Engineer: The target is an IPT/TIG domain-containing protein from Streptomyces: MTFTLTGTNLAQATAVLVGATPAGFTVVSDSHIVVDAPPGTAGPLDVTVTTPGGISSPKTYNRVAAPGI
The starting nanobody, numbered sequentially, is: QVQLVESGGGSVQAGGSLRLSCAASGSTSSINVMGWFRQAPGKEREGVAALLPRYGRAYYANSVKGRFTVSLDNAKNTVYLQMNSLKPEDTALYYCAASLRIRGRNQRGSSETYWGQGTQVTVSA

This is the structural model for those sequences.
Amino acid sequence: MTFTLTGTNLAQATAVLVGATPAGFTVVSDSHIVVDAPPGTAGPLDVTVTTPGGISSPKTYNRVAAPGI
Amino acid sequence: QVQLVESGGGSVQAGGSLRLSCAASGSTSSINVMGWFRQAPGKEREGVAALLPRYGRAYYANSVKGRFTVSLDNAKNTVYLQMNSLKPEDTALYYCAASLRIRGRNQRGSSETYWGQGTQVTVSA
């Protein structure tokens, strides 16, 4: 699952967590990070970003269910 | 470049305890997150616990909160997962992972994740 976080002071991000799961990420700019979260159960997940300046407040993100065929 | 070696897996009866170890070597000073994942047969791999070494901050999946504890020995670059009150549903292959931030010429900064080989945990009823 890939999504974009928007915020401030993201240029120096060192970690992104989706719940208790470390996620892959790419820093696009000081305001945008692309997150690659592993697949999982649909529903709300708290996302945090860590920089040398600290750990962000959690922001809730809703994981949608995987498409069925 | 980081190498991770897990140990401490095995078989235990329900209610028992095991401690997993993950020793990191190589460029370990750049590690920003260390974590434990598990995968049971026929299921997706799931995150179990994560530790931010710089802050000493740990996060746990709801299914293991109060039973599992992640910790770090900085001197040995080794993360531990203490698993108490084990249940048959905890049976899985457990992986250690470590993540760093890298910056290549064509990247402004992205994560790179290294994985261990996995260690089997089997919990009998």

Analyst: All structures and outcomes here are computed predictions, not measurements.

Engineer: What happens with phenylalanine in place of the binder's Tyr55 and proline in place of Ser111? In CDR2, Tyr55 packs against target Thr50, Gly54 and Ile55 and hydrogen-bonds to Thr51's backbone. In CDR3, Ser111 pairs backbone to backbone with target Phe25.

Analyst: Predicted affinity decreases, and no reliable pose emerges. Phenylalanine lacks the hydroxyl and proline the backbone NH, so either could cost a hydrogen bond.

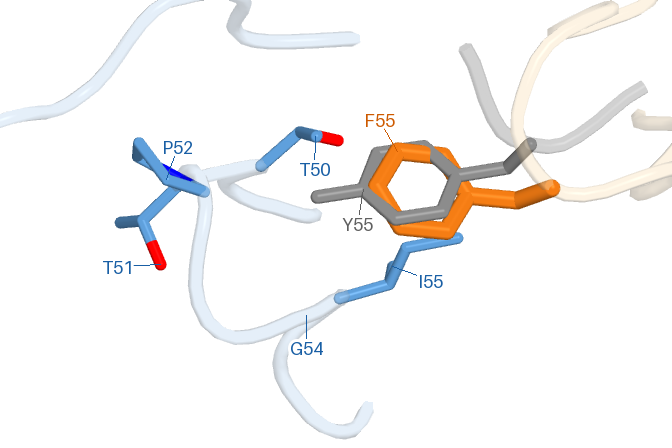
Phenylalanine in place of Tyr55 near target Thr50, Thr51 and Ile55, with the old side chain gray, the new orange and target residues blue. Dashes in these pictures mark polar contacts in a single prediction; the text counts only contacts that most of the models share.

Engineer: How about proline in place of CDR3's Arg103, which grazes target Ala11 and Gln12?

Analyst: The modelled interaction gets weaker, with no trustworthy pose. So little contact is at stake that proline's constraint on the loop is the likelier cause.

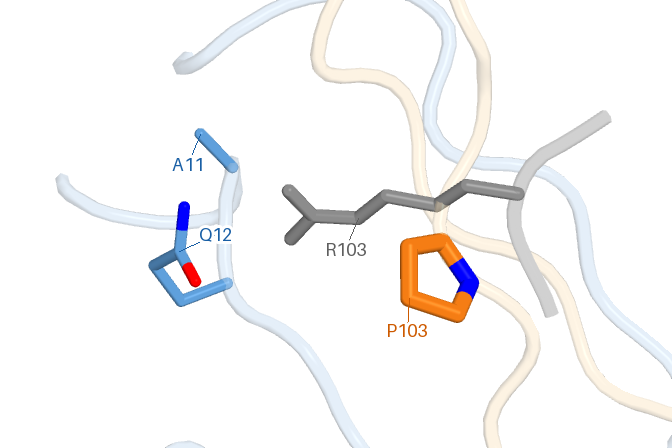
Proline in place of Arg103, near target Ala11 and Gln12.

Engineer: Take methionine in place of Leu52, leucine in place of Arg57 and isoleucine in place of Ser111. The first two, in CDR2, rest on target Ile55, with Leu52 also reaching Leu17. Ser111 bonds to target Phe25.

Analyst: This variant underperforms in silico, and its placement is uncertain. The new side chains are all hydrophobic but may fit poorly; their effects can't be separated.

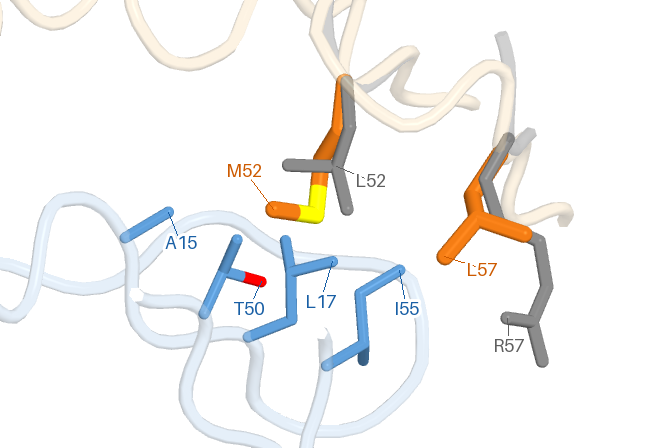
Methionine in place of Leu52 and leucine in place of Arg57, laid onto the earlier pose near target Leu17 and Ile55.

Engineer: And glycine in place of Gln107, a CDR3 residue without lasting target contact?

Analyst: Predicted binding is essentially unchanged. Glycine makes no steady contact either, suggesting this side chain matters little. The starting design remains the template.

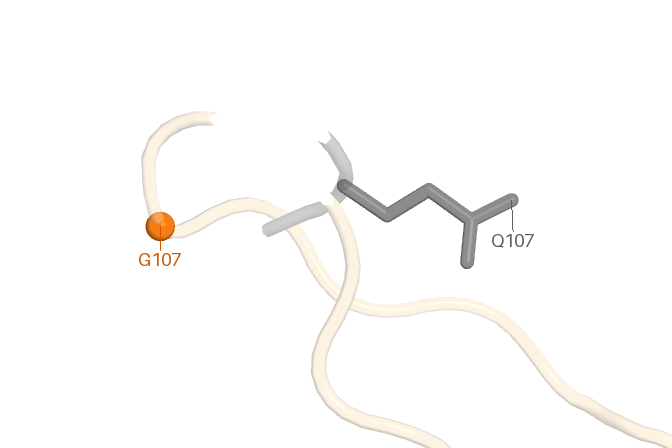
Glycine in place of Gln107, with the old binder laid onto the new pose and no target residue close enough to draw.

Engineer: What about methionine in place of Leu52, lysine in place of Arg101 and threonine in place of Ser111? Leu52 meets target Leu17 and Ile55, and Ser111 meets Phe25. CDR3's Arg101 hydrogen-bonds to the target backbone at Ala11, Gln12 and Ala13, and reaches Val27.

Analyst: Together they are predicted to diminish binding, leaving no dependable pose. Lysine keeps the charge but not arginine's broad hydrogen-bonding group, one possible cause among these substitutions.

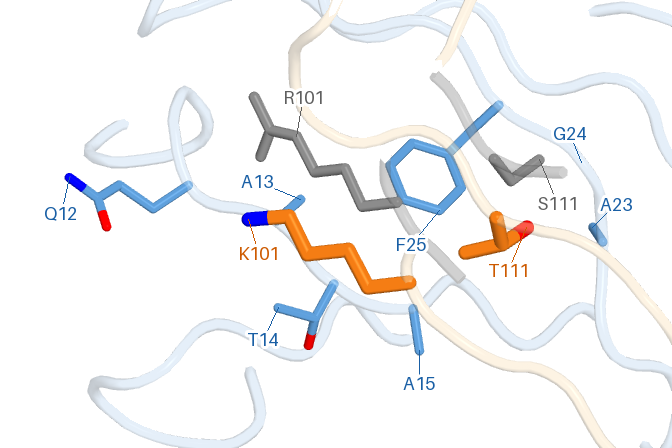
Lysine in place of Arg101 and threonine in place of Ser111, near target Gln12, Ala13 and Phe25.

Engineer: Suppose we put histidine in place of Arg101 and proline in place of Arg103. The former bonds to target Ala11 through Ala13, while the latter only brushes Ala11 and Gln12.

Analyst: Predicted binding is weaker, and the pose is unresolved. Histidine may be too short for those bonds, but this proline underperforms alone, so histidine's share is unclear.

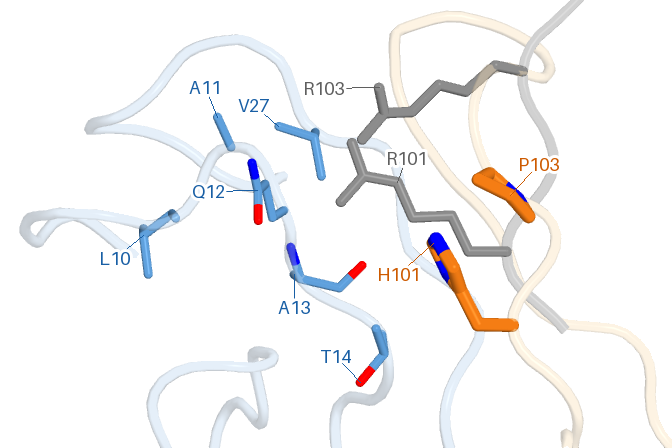
Histidine in place of Arg101 and proline in place of Arg103, near target Ala11, Gln12 and Ala13.

Engineer: Elsewhere in CDR3, consider methionine in place of Arg108, phenylalanine in place of Ser110 and glutamine in place of Ser111. The old residues respectively skim target Val27, lie against Thr26 and bond to Phe25.

Analyst: Predicted affinity decreases, without a convincing pose. Extra bulk at 110 and 111 might disturb the pairing with that target strand, though no substitution is isolated.

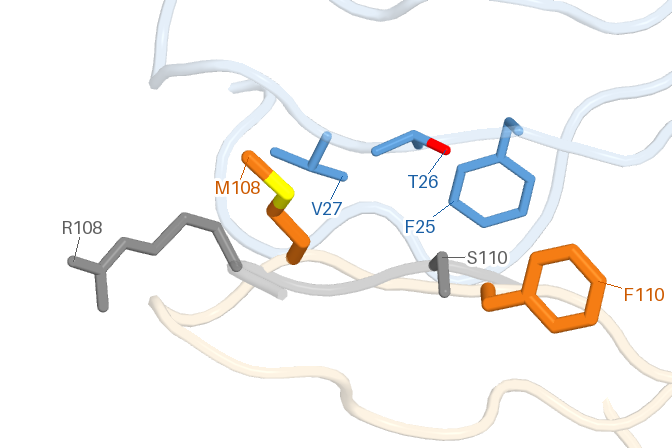
Methionine in place of Arg108 and phenylalanine in place of Ser110, near target Phe25, Thr26 and Val27.

Engineer: What of phenylalanine in place of Ser99, aspartate in place of Gly104 and glutamine in place of Ser110? Of these CDR3 residues, only Ser110 steadily touches the target, at Thr26.

Analyst: The modelled interaction gets stronger, and this becomes the template. Phe99 packs against target Pro22, Gln110 keeps the Thr26 contact, and Asp104 finds no steady partner. Aromatic rings sit well against proline, making Phe99 a plausible but unproven source of the gain.

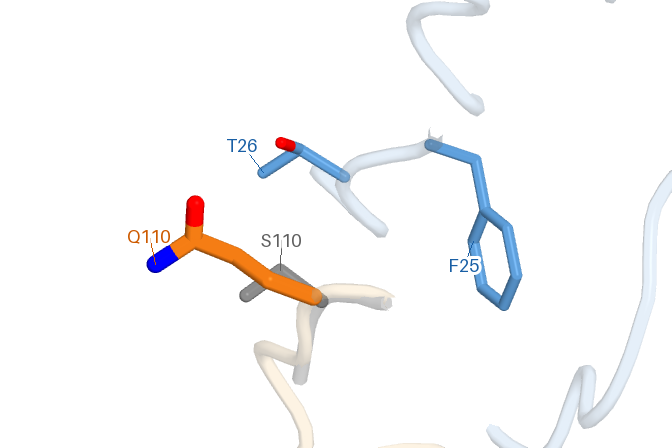
Glutamine in place of Ser110, near target Phe25 and Thr26.

Engineer: Next is alanine in place of Tyr55 with glycine in place of Phe99. The tyrosine engages target Thr50, Thr51, Gly54 and Ile55, and the phenylalanine covers Pro22.

Analyst: Predicted binding is much weaker, with no settled pose. Removing both rings probably strips packing from separate parts of the site.

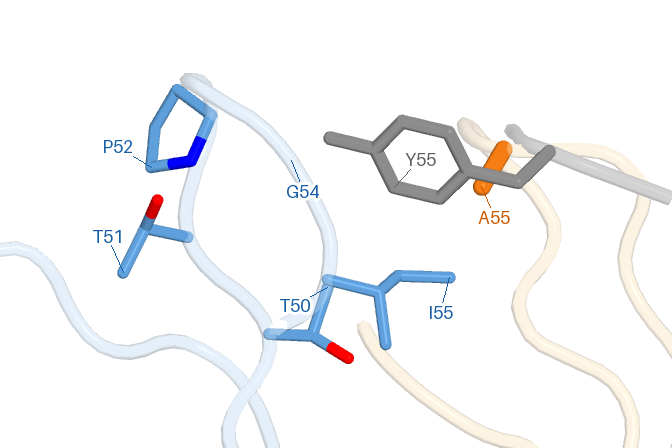
Alanine in place of Tyr55, near target Thr50, Thr51, Gly54 and Ile55.

Engineer: And aspartate in place of Leu52, asparagine in place of Tyr55 and tryptophan in place of Phe99? In this template, Leu52 and Tyr55 both rest on target Ile55, and Phe99 on Pro22.

Analyst: Predicted affinity decreases sharply, and the binder can't be placed reliably. Short polar groups probably suit the isoleucine's nonpolar surface poorly, and tryptophan's own effect is unknown.

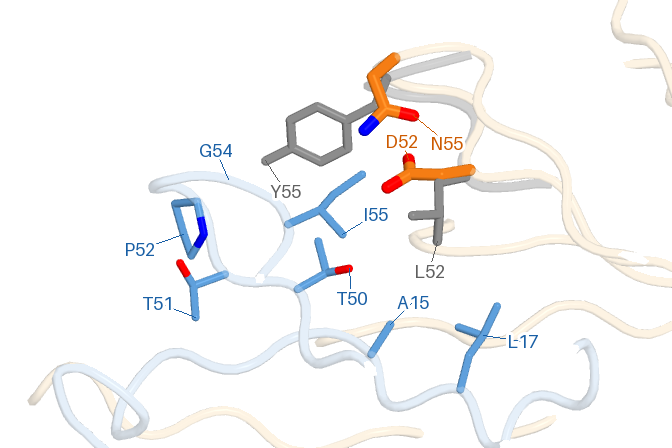
Asparagine in place of Tyr55 and aspartate in place of Leu52, laid onto the earlier pose near target Leu17, Thr50 and Ile55.

Engineer: How about threonine in place of Asn32, and arginine in place of both Leu52 and Phe99? CDR1's Asn32 hydrogen-bonds to target Thr14's backbone, while the others contact Ile55 and Pro22 respectively.

Analyst: The variant underperforms badly in silico and yields no credible pose. Burying charges against nonpolar residues is a likely cost, and the Thr14 bond may also be lost.

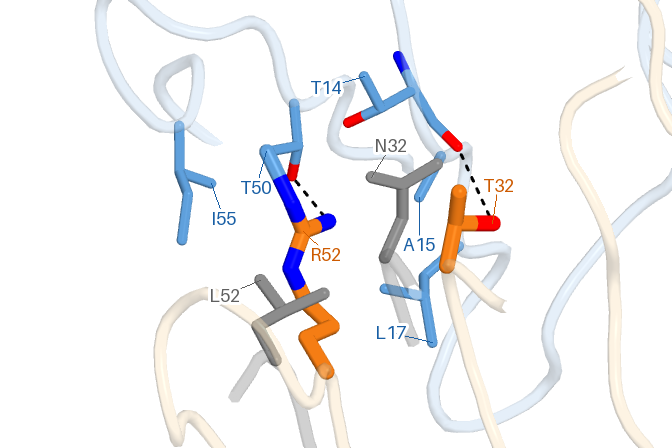
Arginine in place of Leu52 and threonine in place of Asn32, near target Thr14, Leu17 and Ile55.

Engineer: What does phenylalanine in place of Gly35 do? That CDR1 glycine has no consistent target contact.

Analyst: It is predicted to boost binding and joins the template. Phe35 packs on target Pro22, probably filling space that glycine leaves empty. The binder's Val33, Ala50 and Phe99 gain contacts with target Leu17, Ala20 and Ala15 respectively. Meanwhile, its Asn32 stops packing on Thr14, and framework Phe37 leaves Thr21 and Pro22.

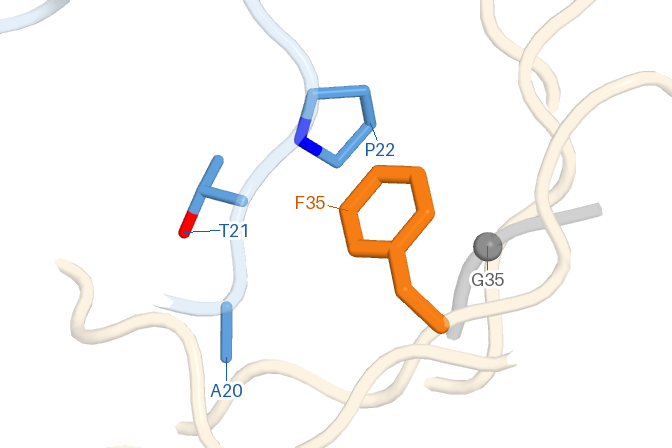
Phenylalanine in place of Gly35, near target Ala20, Thr21 and Pro22.

Engineer: Now glutamine in place of Arg54 and methionine in place of Arg103? CDR2's Arg54 grazes target Pro52, and Arg103 at this stage hydrogen-bonds to target Ala11's backbone.

Analyst: Predicted affinity increases, so both carry into the template. Gln54 still only grazes Pro52 and Met103 has no steady contact, but the binder's Tyr55 gains hydrogen bonds to the backbones of target Pro52 and Gly54. CDR2 may sit better, though the substituted residues' own contacts don't explain the gain.

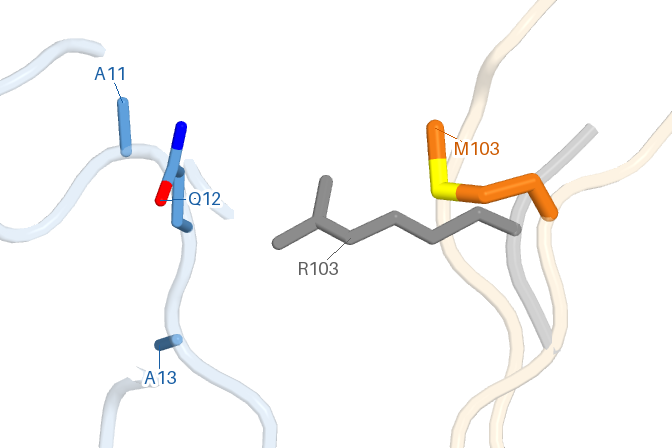
Methionine in place of Arg103, near target Ala11, Gln12 and Ala13.

Engineer: Consider valine in place of Leu52 and isoleucine in place of Arg101. Leu52 touches target Ile55, while Arg101 now lies against target Thr14 and Phe25 and hydrogen-bonds to Phe25's backbone.

Analyst: The modelled interaction gets far weaker, and no pose is well supported. Valine may fall short of Ile55, and isoleucine's side chain cannot hydrogen-bond. Either could matter.

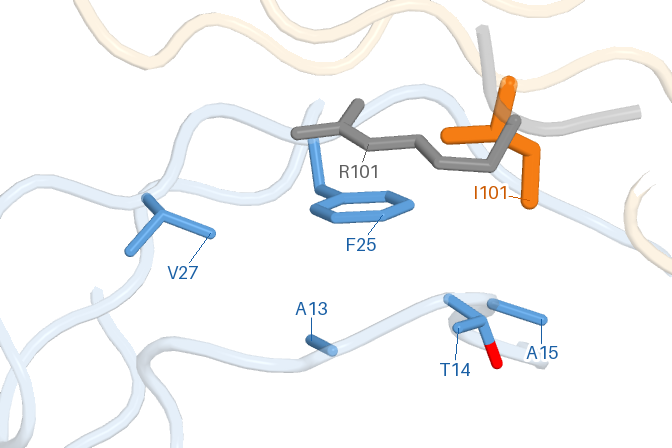
Isoleucine in place of Arg101, near target Thr14 and Phe25.

Engineer: What about just tyrosine in place of Arg101, at that same contact with target Thr14 and Phe25?

Analyst: Predicted binding is weaker. Tyr101 packs against both, but the backbone hydrogen bond disappears, as does the contact between the binder's Phe99 and target Ala15. Packing alone apparently can't replace arginine's reach and hydrogen bonding.

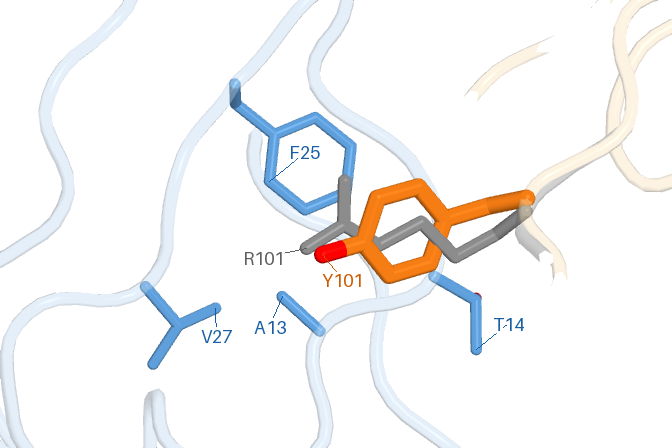
Tyrosine in place of Arg101, near target Thr14 and Phe25.

Engineer: And glutamate in place of Phe35, whose ring rests on target Pro22?

Analyst: That is predicted to diminish binding greatly, and the pose becomes uncertain. It probably trades favorable ring packing for a poorly accommodated charge.

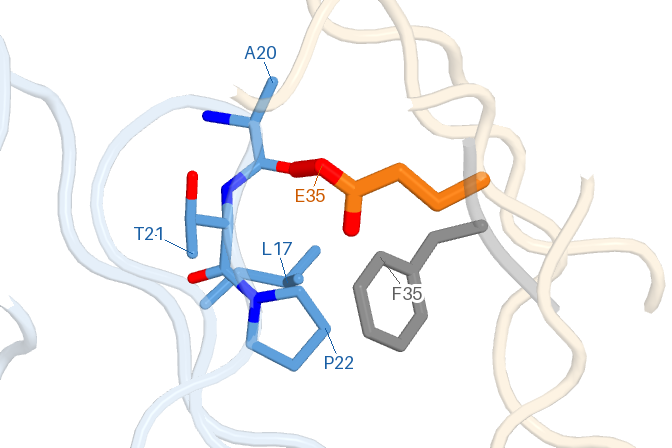
Glutamate in place of Phe35, near target Leu17, Ala20 and Pro22.

Engineer: Which design is best overall?

Analyst: The template carrying Phe35, Gln54, Phe99, Met103, Asp104 and Gln110. Its predicted binding is far stronger than the starting design's, with moderate confidence in the interface: QVQLVESGGGSVQAGGSLRLSCAASGSTSSINVMFWFRQAPGKEREGVAALLPQYGRAYYANSVKGRFTVSLDNAKNTVYLQMNSLKPEDTALYYCAAFLRIMDRNQRGQSETYWGQGTQVTVSA

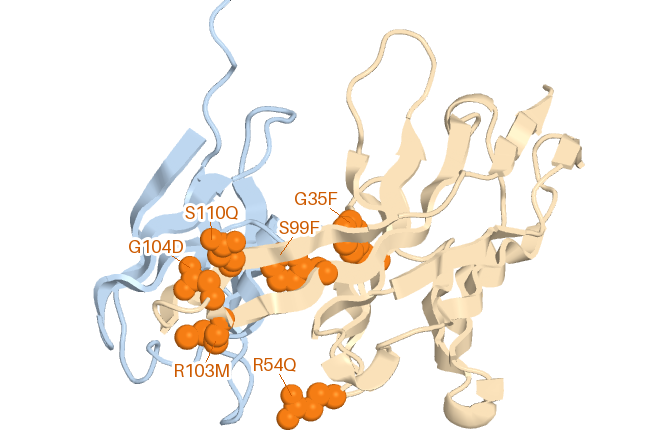
The final complex, with the target pale blue, the binder pale orange and side chains that differ from the start as orange spheres.

Engineer: What does this target want from a binder?

Analyst: The predictions favor nonpolar packing flanked by hydrogen bonds to the target's backbone. Around target Pro22, they favor the binder's Val33 and phenylalanines at 35 and 99, with the clearest evidence for Phe35. Phe99 also reaches target Ala15 and Phe25, while the binder's Val33 and Tyr59 cover Leu17 and its Ala50 meets Ala20.

On one flank, the binder's Leu52, Tyr55 and Arg57 pack against target Ile55, and the tyrosine bonds to the backbone of the adjoining loop. On the other, Arg101 supplies a long hydrogen-bond donor for target Phe25. Every variant replacing Leu52, Tyr55 or Arg101 underperforms in silico, although most include other substitutions.

The predictions disfavor glutamate at binder position 35, tyrosine at 101 and proline at 103. Less directly, they argue against charge at 52 or 99, removing the rings at 55 and 99, and replacing Ser111.